Designing a nanobody against a Roseobacteraceae GFA family protein

The target is a GFA family protein from Roseobacteraceae, or possibly one domain of it: MADCVEVSLGTKCWTGKTLRFAGGCHCGAIRVELETSRRPEDQILGACQCSFCRKHNARAFSDPSARLSITTSQYDALHLYEFGLCTSKQVICNRCGVYVAMILIDDEEVLSVLNIDALNERARFTQEARPRVYDNESKAERIQRRRQQWIPTTLVGWLN

The starting nanobody, numbered sequentially along its chain like the target: QVQLVESGGGLVQAGGSLRLSCAASGRLSSNIAMGWFRQAPGKERDIVAAIQPEVGLTYYADSVKGRFTISRDNAKNTVYLQMNSLKPEDTAVYYCNAKQYDGPSGSRYNSWGQGTQVTVSS

This is the structural model for those sequences.
Amino acid sequence: MADCVEVSLGTKCWTGKTLRFAGGCHCGAIRVELETSRRPEDQILGACQCSFCRKHNARAFSDPSARLSITTSQYDALHLYEFGLCTSKQVICNRCGVYVAMILIDDEEVLSVLNIDALNERARFTQEARPRVYDNESKAERIQRRRQQWIPTTLVGWLN
Amino acid sequence: QVQLVESGGGLVQAGGSLRLSCAASGRLSSNIAMGWFRQAPGKERDIVAAIQPEVGLTYYADSVKGRFTISRDNAKNTVYLQMNSLKPEDTAVYYCNAKQYDGPSGSRYNSWGQGTQVTVSS
């Protein structure tokens, strides 16, 4: 049975089961797995309006109750791009160029926003992303908001 | 260009430990990836461990998992390889490697140190 609540960005519903969605970049050097208790069609998606994000039109996913793993198969797979206040890193594959996620390192914890369209089952996430504007936040306010909203994330590397 | 200087090699008895250091200098990027490779006589150079220092993401070959630990000191632009429970099979020249790619309009570098000998006696 799903529980639903209204939040400022829409309706948030839970299934009572853990769902897993795999994805990554195009060439496979960066892989992701998203764990969530909400159905794809019930997720709330954002479209960050900053100068970088307007160029890729990615549908951003964050949820502090979800879990994300980011696995890399090559030690040089990650291009970590920064701009502006340098409060987050845009994770782009060094081989194929696909934007996968943005991450924040906070006291050895990793928090992320996922490009939901990097998931293999992206077509199941049918909702349009809603615009998000953060231009008036201080650096401290931005980090505090992210601690409350972003996805607890594990980075995993392996060789072979 | 990135320049790499290894240190910390030597002779050690089986079961012992060594710590290798690799200091990087030059034009360094937050996208630098660093690794340790080793080459025994007559063999090809094999990857041992690697790290992306900016985020602390680490990688290990199966043959060294649980025995070796790669780490970083970003203030010194240095990566370390702590090698515990050493075996005669770990005997090799150990090379530090750095790769970086500064995006589509940037430069790509693949730099190697001179190597440091590790010898593990039985």
């Amino acid at each position: 049975m799903a529980d639903c609540v209204e939040v400022s960005l829409g309706t948030k519903c839970w299934t009572g089961k853990t769902l897993r969605f795999a994805g990554g970049c195009h060439c496979g050097a960066i892989r992701v797995e998203l764990e969530t208790s909400r159905r794809p069609e019930d997720q709330i998606l954002g479209a960050c309006q900053c100068s970088f994000c307007r160029k890729h039109n990615a549908r951003a996913f964050s949820d502090p109750s979800a879990r994300l793993s980011i696995t890399t198969s090559q030690y040089d797979a990650l291009h970590l791009y920064e701009f502006g206040l340098c409060t987050s890193k845009q994770v782009i594959c060094n081989r194929c160029g696909v934007y996968v996620a943005m991450i924040l390192i906070d006291d050895e914890e990793v928090l992320s926003v996922l490009n939901i369209d990097a998931l293999n089952e992206r077509a199941r996430f049918t909702q349009e992303a809603r615009p998000r504007v953060y231009d008036n936040e201080s650096k401290a306010e931005r980090i505090q908001r992210r601690r409350q909203q972003w996805i607890p994330t594990t980075l995993v590397g392996w060789l072979n | 260009q990135v320049q790499l200087v290894e240190s910390g090699g030597g002779l050690v008895q089986a079961g012992g430990s060594l710590r290798l250091s690799c200091a990087a200098s030059g034009r360094l990027s937050s996208n630098i990836a660093m690794g340790w490779f080793r080459q025994a006589p007559g063999k090809e150079r094999d990857i041992v461990a690697a790290i992306q220092p900016e985020v602390g993401l680490t990688y290990y070959a199966d043959s060294v998992k649980g025995r070796f630990t790669i780490s970083r000191d970003n203030a010194k632009n240095t990566v370390y390889l702590q090698m515990n429970s050493l075996k005669p099979e770990d005997t090799a020249v150990y090379y530090c490697n750095a790769k970086q790619y500064d995006g589509p309009s940037g430069s790509r570098y693949n730099s190697w140190g001179q190597g440091t000998q590790v010898t593990v006696s039985s």

All structures and binding effects described here are computed predictions, not experimental findings.

1. Q: In the binder's CDR2, E54 lies against target L80 and forms a salt bridge with target K89, close to the like charge of target E82. What does E54->D do?
A: It is predicted to diminish binding sharply, and the starting design remains the current lead. The variant cannot be placed reliably, so there are no new contacts to read. Aspartate keeps the charge but is one carbon shorter, which may leave it unable to reach K89 while covering L80.

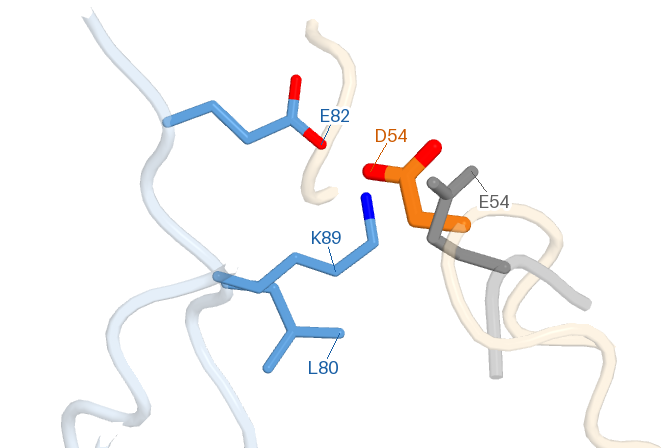
E54->D near target L80, E82 and K89, with the old side chain in gray, the new one in orange and target residues in blue. The close-ups each come from a single predicted structure, whose polar contacts are dashed; the description keeps to bonds found in a majority of the models.

2. Q: Binder G103, P104 and S105, in CDR3, have no lasting contact with the target. How does G103->Q + P104->A + S105->T fare?
A: This variant comes out ahead in the prediction, and all three replacements enter the current lead. Q103 rests against target Y81 and hydrogen-bonds to the backbone of target E82, while binder R108 gains a hydrogen bond to target N94. The added reach of glutamine is a plausible reason, but A104 and T105 could help by reshaping the loop, even without steady contacts of their own.

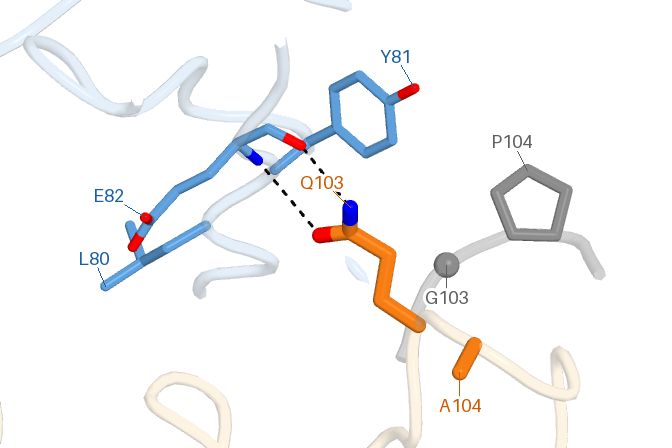
G103->Q and P104->A near target L80, Y81 and E82, with the old binder laid onto the new pose.

3. Q: Binder A50, in CDR2, sits against target Y75. What happens with the much bulkier A50->W?
A: The variant falls far behind the current lead in the prediction. No dependable binding arrangement emerges. Binder A33, F37 and I47 also surround Y75, so tryptophan probably takes up space that the target's ring needs.

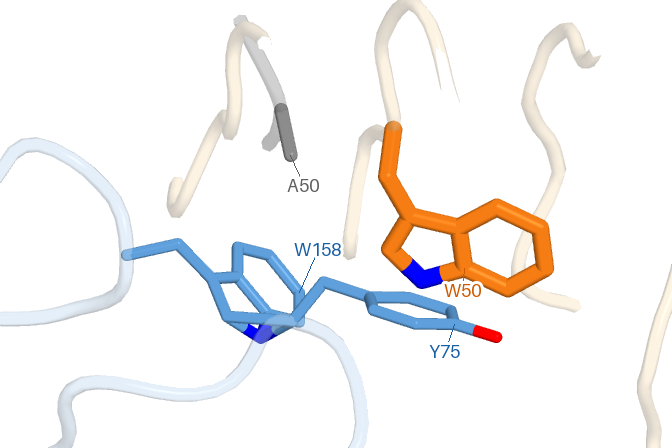
A50->W with target Y75 and W158.

4. Q: Binder Y59, in CDR2, contacts target T72, Q74, Y75, G157, W158 and L159, and hydrogen-bonds to T72 and the backbone of Q74. What follows when Y59->F removes its hydroxyl?
A: The replacement is predicted to boost binding and joins the current lead. F59 loses the hydrogen bonds but touches the same target residues. A buried hydroxyl must give up its bonds to water, and here its new bonds may not repay that cost.

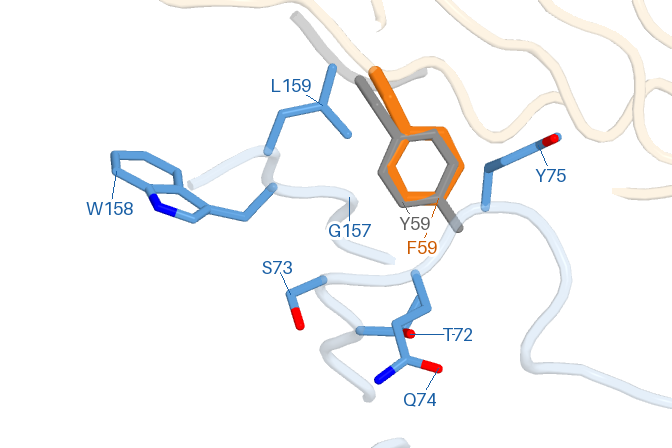
Y59->F among target T72, S73, Q74, Y75, G157, W158 and L159.

5. Q: Binder T58 grazes target G157, F59 fills the patch just described, and Y101 in CDR3 leans on target H79. What is the effect of T58->Y + F59->L + Y101->F?
A: Predicted binding is greatly diminished, so the current lead stands. Y58 still only grazes G157, and F101 still meets H79. L59 keeps target Y75, G157 and W158 but loses T72, Q74 and L159. Binder L57 picks up T72, while binder A33 loses target D76. Leucine probably covers this broad patch less well than a flat ring, though the other replacements may share the blame.

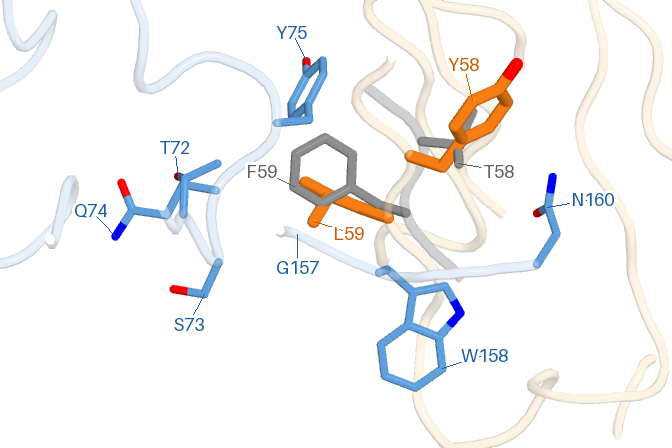
F59->L and T58->Y with target T72, S73, Q74, Y75, G157, W158 and N160.

6. Q: Binder F59 spans the patch around target Y75 and W158, and binder Q103 touches target Y81 and the E82 backbone. Where does F59->Y + Q103->P land?
A: It lands far behind in the prediction and is set aside. Y59 regains its hydrogen bonds, and binder R108 bonds to the backbone of target N94. P103 touches target H79 in place of Y81 and E82. Tyrosine has already ranked below phenylalanine at 59, and proline, which cannot donate a hydrogen bond, may add to the loss.

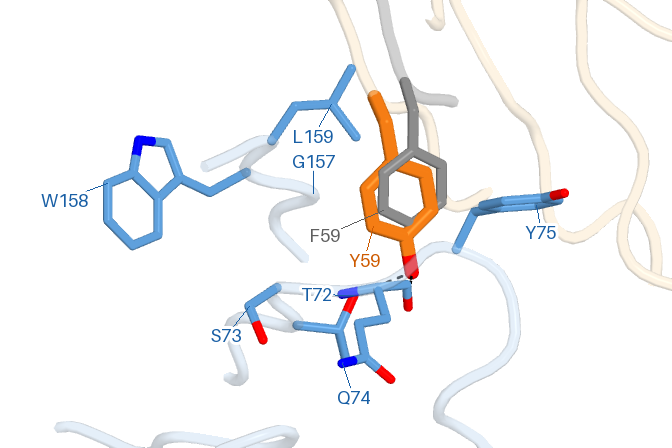
F59->Y among target T72, S73, Q74, Y75, G157, W158 and L159.

7. Q: Binder Q52, in CDR2, only brushes target Y75 and L80. How does Q52->F compare?
A: It comes out behind the current lead in the prediction. F52 does settle against target L78 and L80, normally good partners for an aromatic ring, so the contacts do not explain the result.

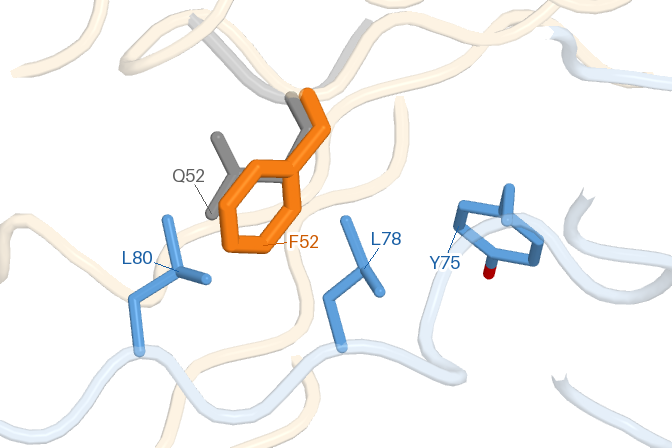
Q52->F beside target Y75, L78 and L80.

8. Q: Binder A50 touches target Y75, while K99 in CDR3 lies along target Y75 and D76 and forms a salt bridge with D76. What comes of A50->V + K99->N?
A: The pair is predicted to diminish binding heavily and is dropped. V50 still touches Y75, but the short, neutral N99 hardly reaches either partner. Binder S30 gains a hydrogen bond to target E82, while binder A33, F37 and E54 lose target D76, Y75 and L80, respectively. The missing salt bridge, crowding by valine, or both could be responsible.

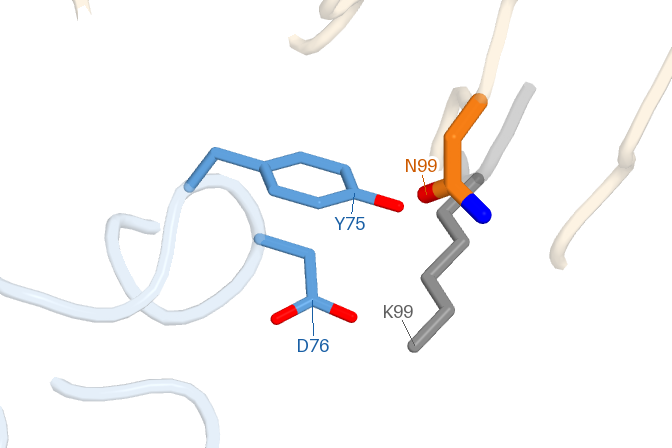
K99->N beside target Y75 and D76.

9. Q: In CDR2, binder L57 covers target L155, V156 and G157, and T58 skims G157, while binder K99 pairs with target D76. What does L57->F + T58->L + K99->R do?
A: The variant comes out far behind in the prediction, leaving the current lead unchanged. Its position on the target is too uncertain to assign contacts. The replacements all add bulk, so poor fit is possible even with the positive charge kept at 99, but none can be singled out.

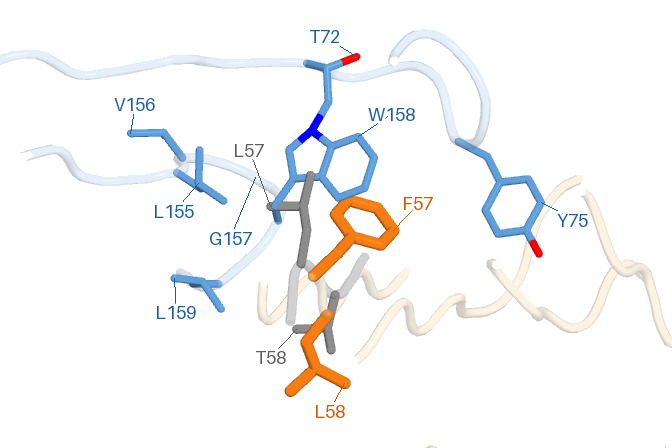
L57->F and T58->L with target T72, Y75 and L155 through L159.

10. Q: Binder K99 offers a long chain to target Y75 and a positive charge to target D76. How does K99->Y fare alone?
A: Binding is predicted to diminish, and lysine stays. Y99 touches D76 but loses Y75 and cannot form the salt bridge. Binder A33 also loses D76, and binder E54 loses target L80. A rigid, neutral ring seems to suit this acidic spot less well than a flexible lysine.

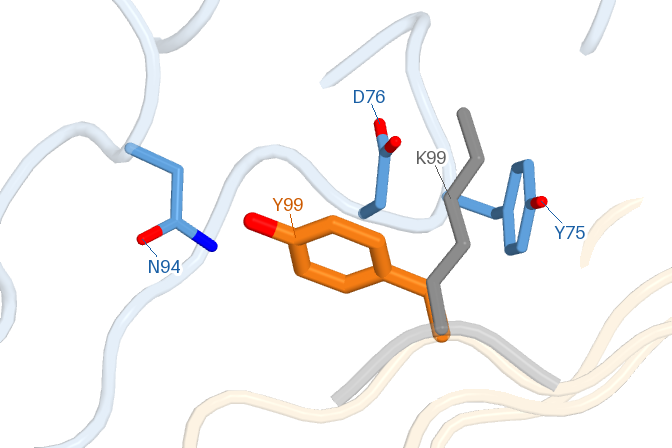
K99->Y with target Y75, D76 and N94.

11. Q: Binder E54 meets target L80 and K89 near the negative charge of E82, and binder Q103 holds target Y81 and the E82 backbone. What is the result of E54->I + Q103->P?
A: The prediction puts it far behind the current lead. I54 keeps touching L80 and K89, shedding both the repulsion and the salt bridge, and P103 has no stable partner. Binder I32 gains target D76, and binder K99 takes over from N97 in hydrogen-bonding to target Y75. Binder I47 and F59 both lose target L159. Either replacement could be costly, since each removes a polar link.

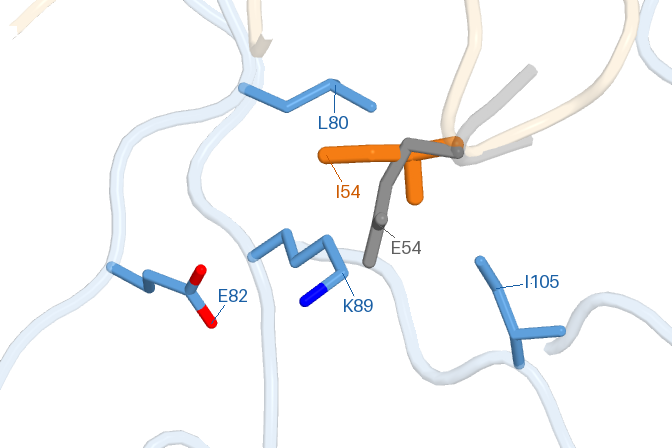
E54->I near target L80, E82, K89 and I105.

12. Q: Binder A33, in CDR1, sits against target Y75 and D76, T58 skims target G157, and Q103 meets target Y81 and E82. What about A33->H + T58->H + Q103->R?
A: Together they are predicted to diminish binding greatly, and none is kept. H33 adds hydrogen bonds to the backbone of target Y75 and L78, and H58 remains marginal. R103 keeps the E82 backbone bond and adds a salt bridge there, but loses Y81. Binder N31 gains a hydrogen bond to target H79. These mostly favorable-looking contacts do not account for so large a loss.

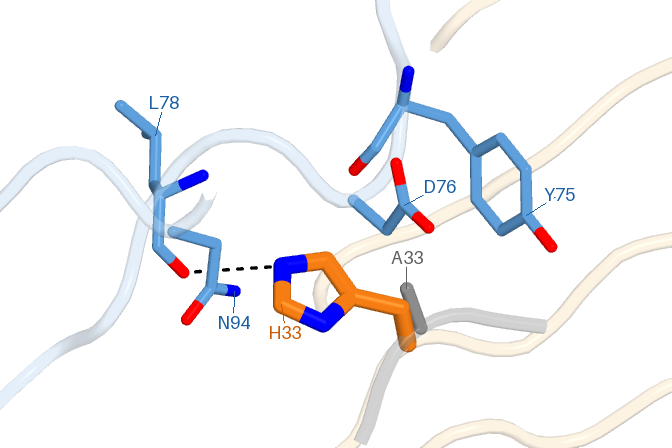
A33->H with target Y75, D76, L78 and N94.

13. Q: In CDR3, binder Y101 leans on target H79, and N110 has no regular target partner. How does Y101->M + N110->D turn out?
A: It comes out ahead in the prediction and becomes the current lead. M101 keeps H79, and D110 still has no steady contact. Binder N31 trades its earlier contacts with target L80 for a backbone-to-backbone hydrogen bond. Binder I32 gains target D76 and binder Q52 gains L80, while binder N97 loses its bond to target Y75. Flexible methionine may let the neighboring loops settle better, but its effect cannot be separated from that of D110.

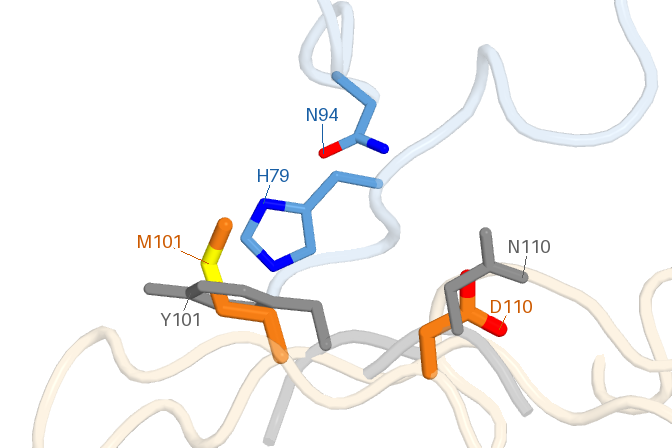
Y101->M and N110->D with target H79 and N94.

14. Q: Binder E54 still touches target L80 and pairs with target K89, with E82 nearby. What does E54->I do by itself?
A: Predicted binding diminishes steeply, so glutamate is retained. I54 touches L80 and K89 without a salt bridge. Binder I32 and Y60 pick up target N94 and N160, respectively, but binder I47 and F59 lose target L159, and F59 also loses G157. Taken with E54->D, this suggests that the position needs both charge and length.

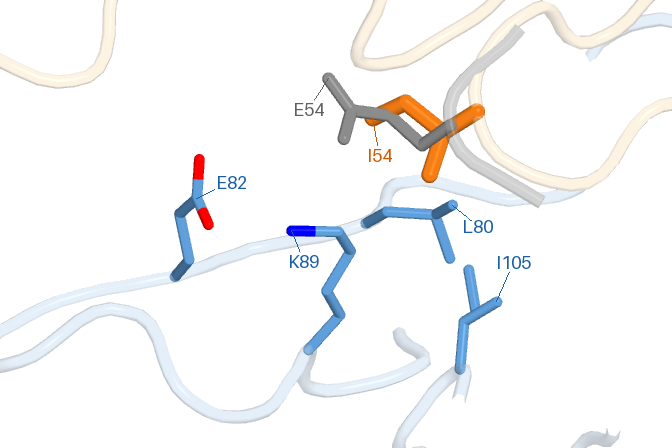
E54->I beside target L80, E82, K89 and I105.

15. Q: Binder A50 presents just a methyl group to target Y75. What happens with A50->L?
A: The variant ends up far behind in the prediction and is not adopted. As with tryptophan, no trustworthy placement is found. Leucine often pairs well with an aromatic ring, but there appears to be too little room here.

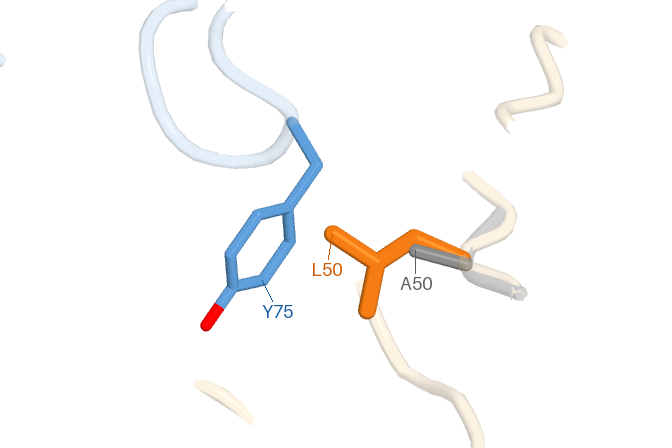
A50->L near target Y75, with the variant laid onto the earlier design's pose.

The best design overall is variant 13, which carries Y59->F + Y101->M + G103->Q + P104->A + S105->T + N110->D. It comes out far ahead of the start in the prediction, with a confidently modelled interface.

Its sequence is: QVQLVESGGGLVQAGGSLRLSCAASGRLSSNIAMGWFRQAPGKERDIVAAIQPEVGLTFYADSVKGRFTISRDNAKNTVYLQMNSLKPEDTAVYYCNAKQMDQATGSRYDSWGQGTQVTVSS

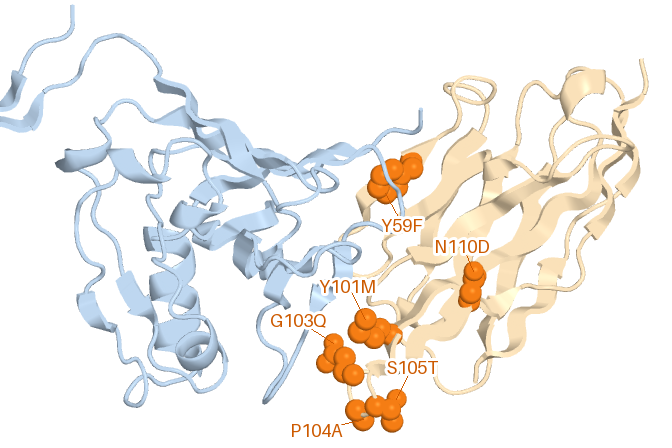
The whole final complex, with the target in pale blue, the binder in pale orange and side chains that differ from the start as orange spheres.

The predictions favor a close fit around target Y75, supplied by binder A33, F37, I47, A50, F59 and K99. Position 50 does best small, and 59 does best as an aromatic ring without a hydroxyl, reaching target T72 and G157 through L159. Beside it, the nonpolar binder V55 and L57 together cover target L80, I105, L155 and V156.

Among the polar positions, the predictions favor a long acidic side chain at binder 54, facing target K89. They also favor lysine at 99 beside target D76, although the final model shows contact there without a steady salt bridge. Binder N31, Q52, M101 and Q103 line the target stretch from H79 to E82, and binder R108 bonds to target N94. The support for M101 and Q103 comes only from combined replacements.

The predictions argue against bulk at binder 50, phenylalanine at 52, a shortened or neutral side chain at 54, and tyrosine at 99. Leucine at 59 and proline at 103 are also suspect, though each appears only alongside other changes. Extra hydrogen bonds or contacts alone do not ensure better predicted binding to this target.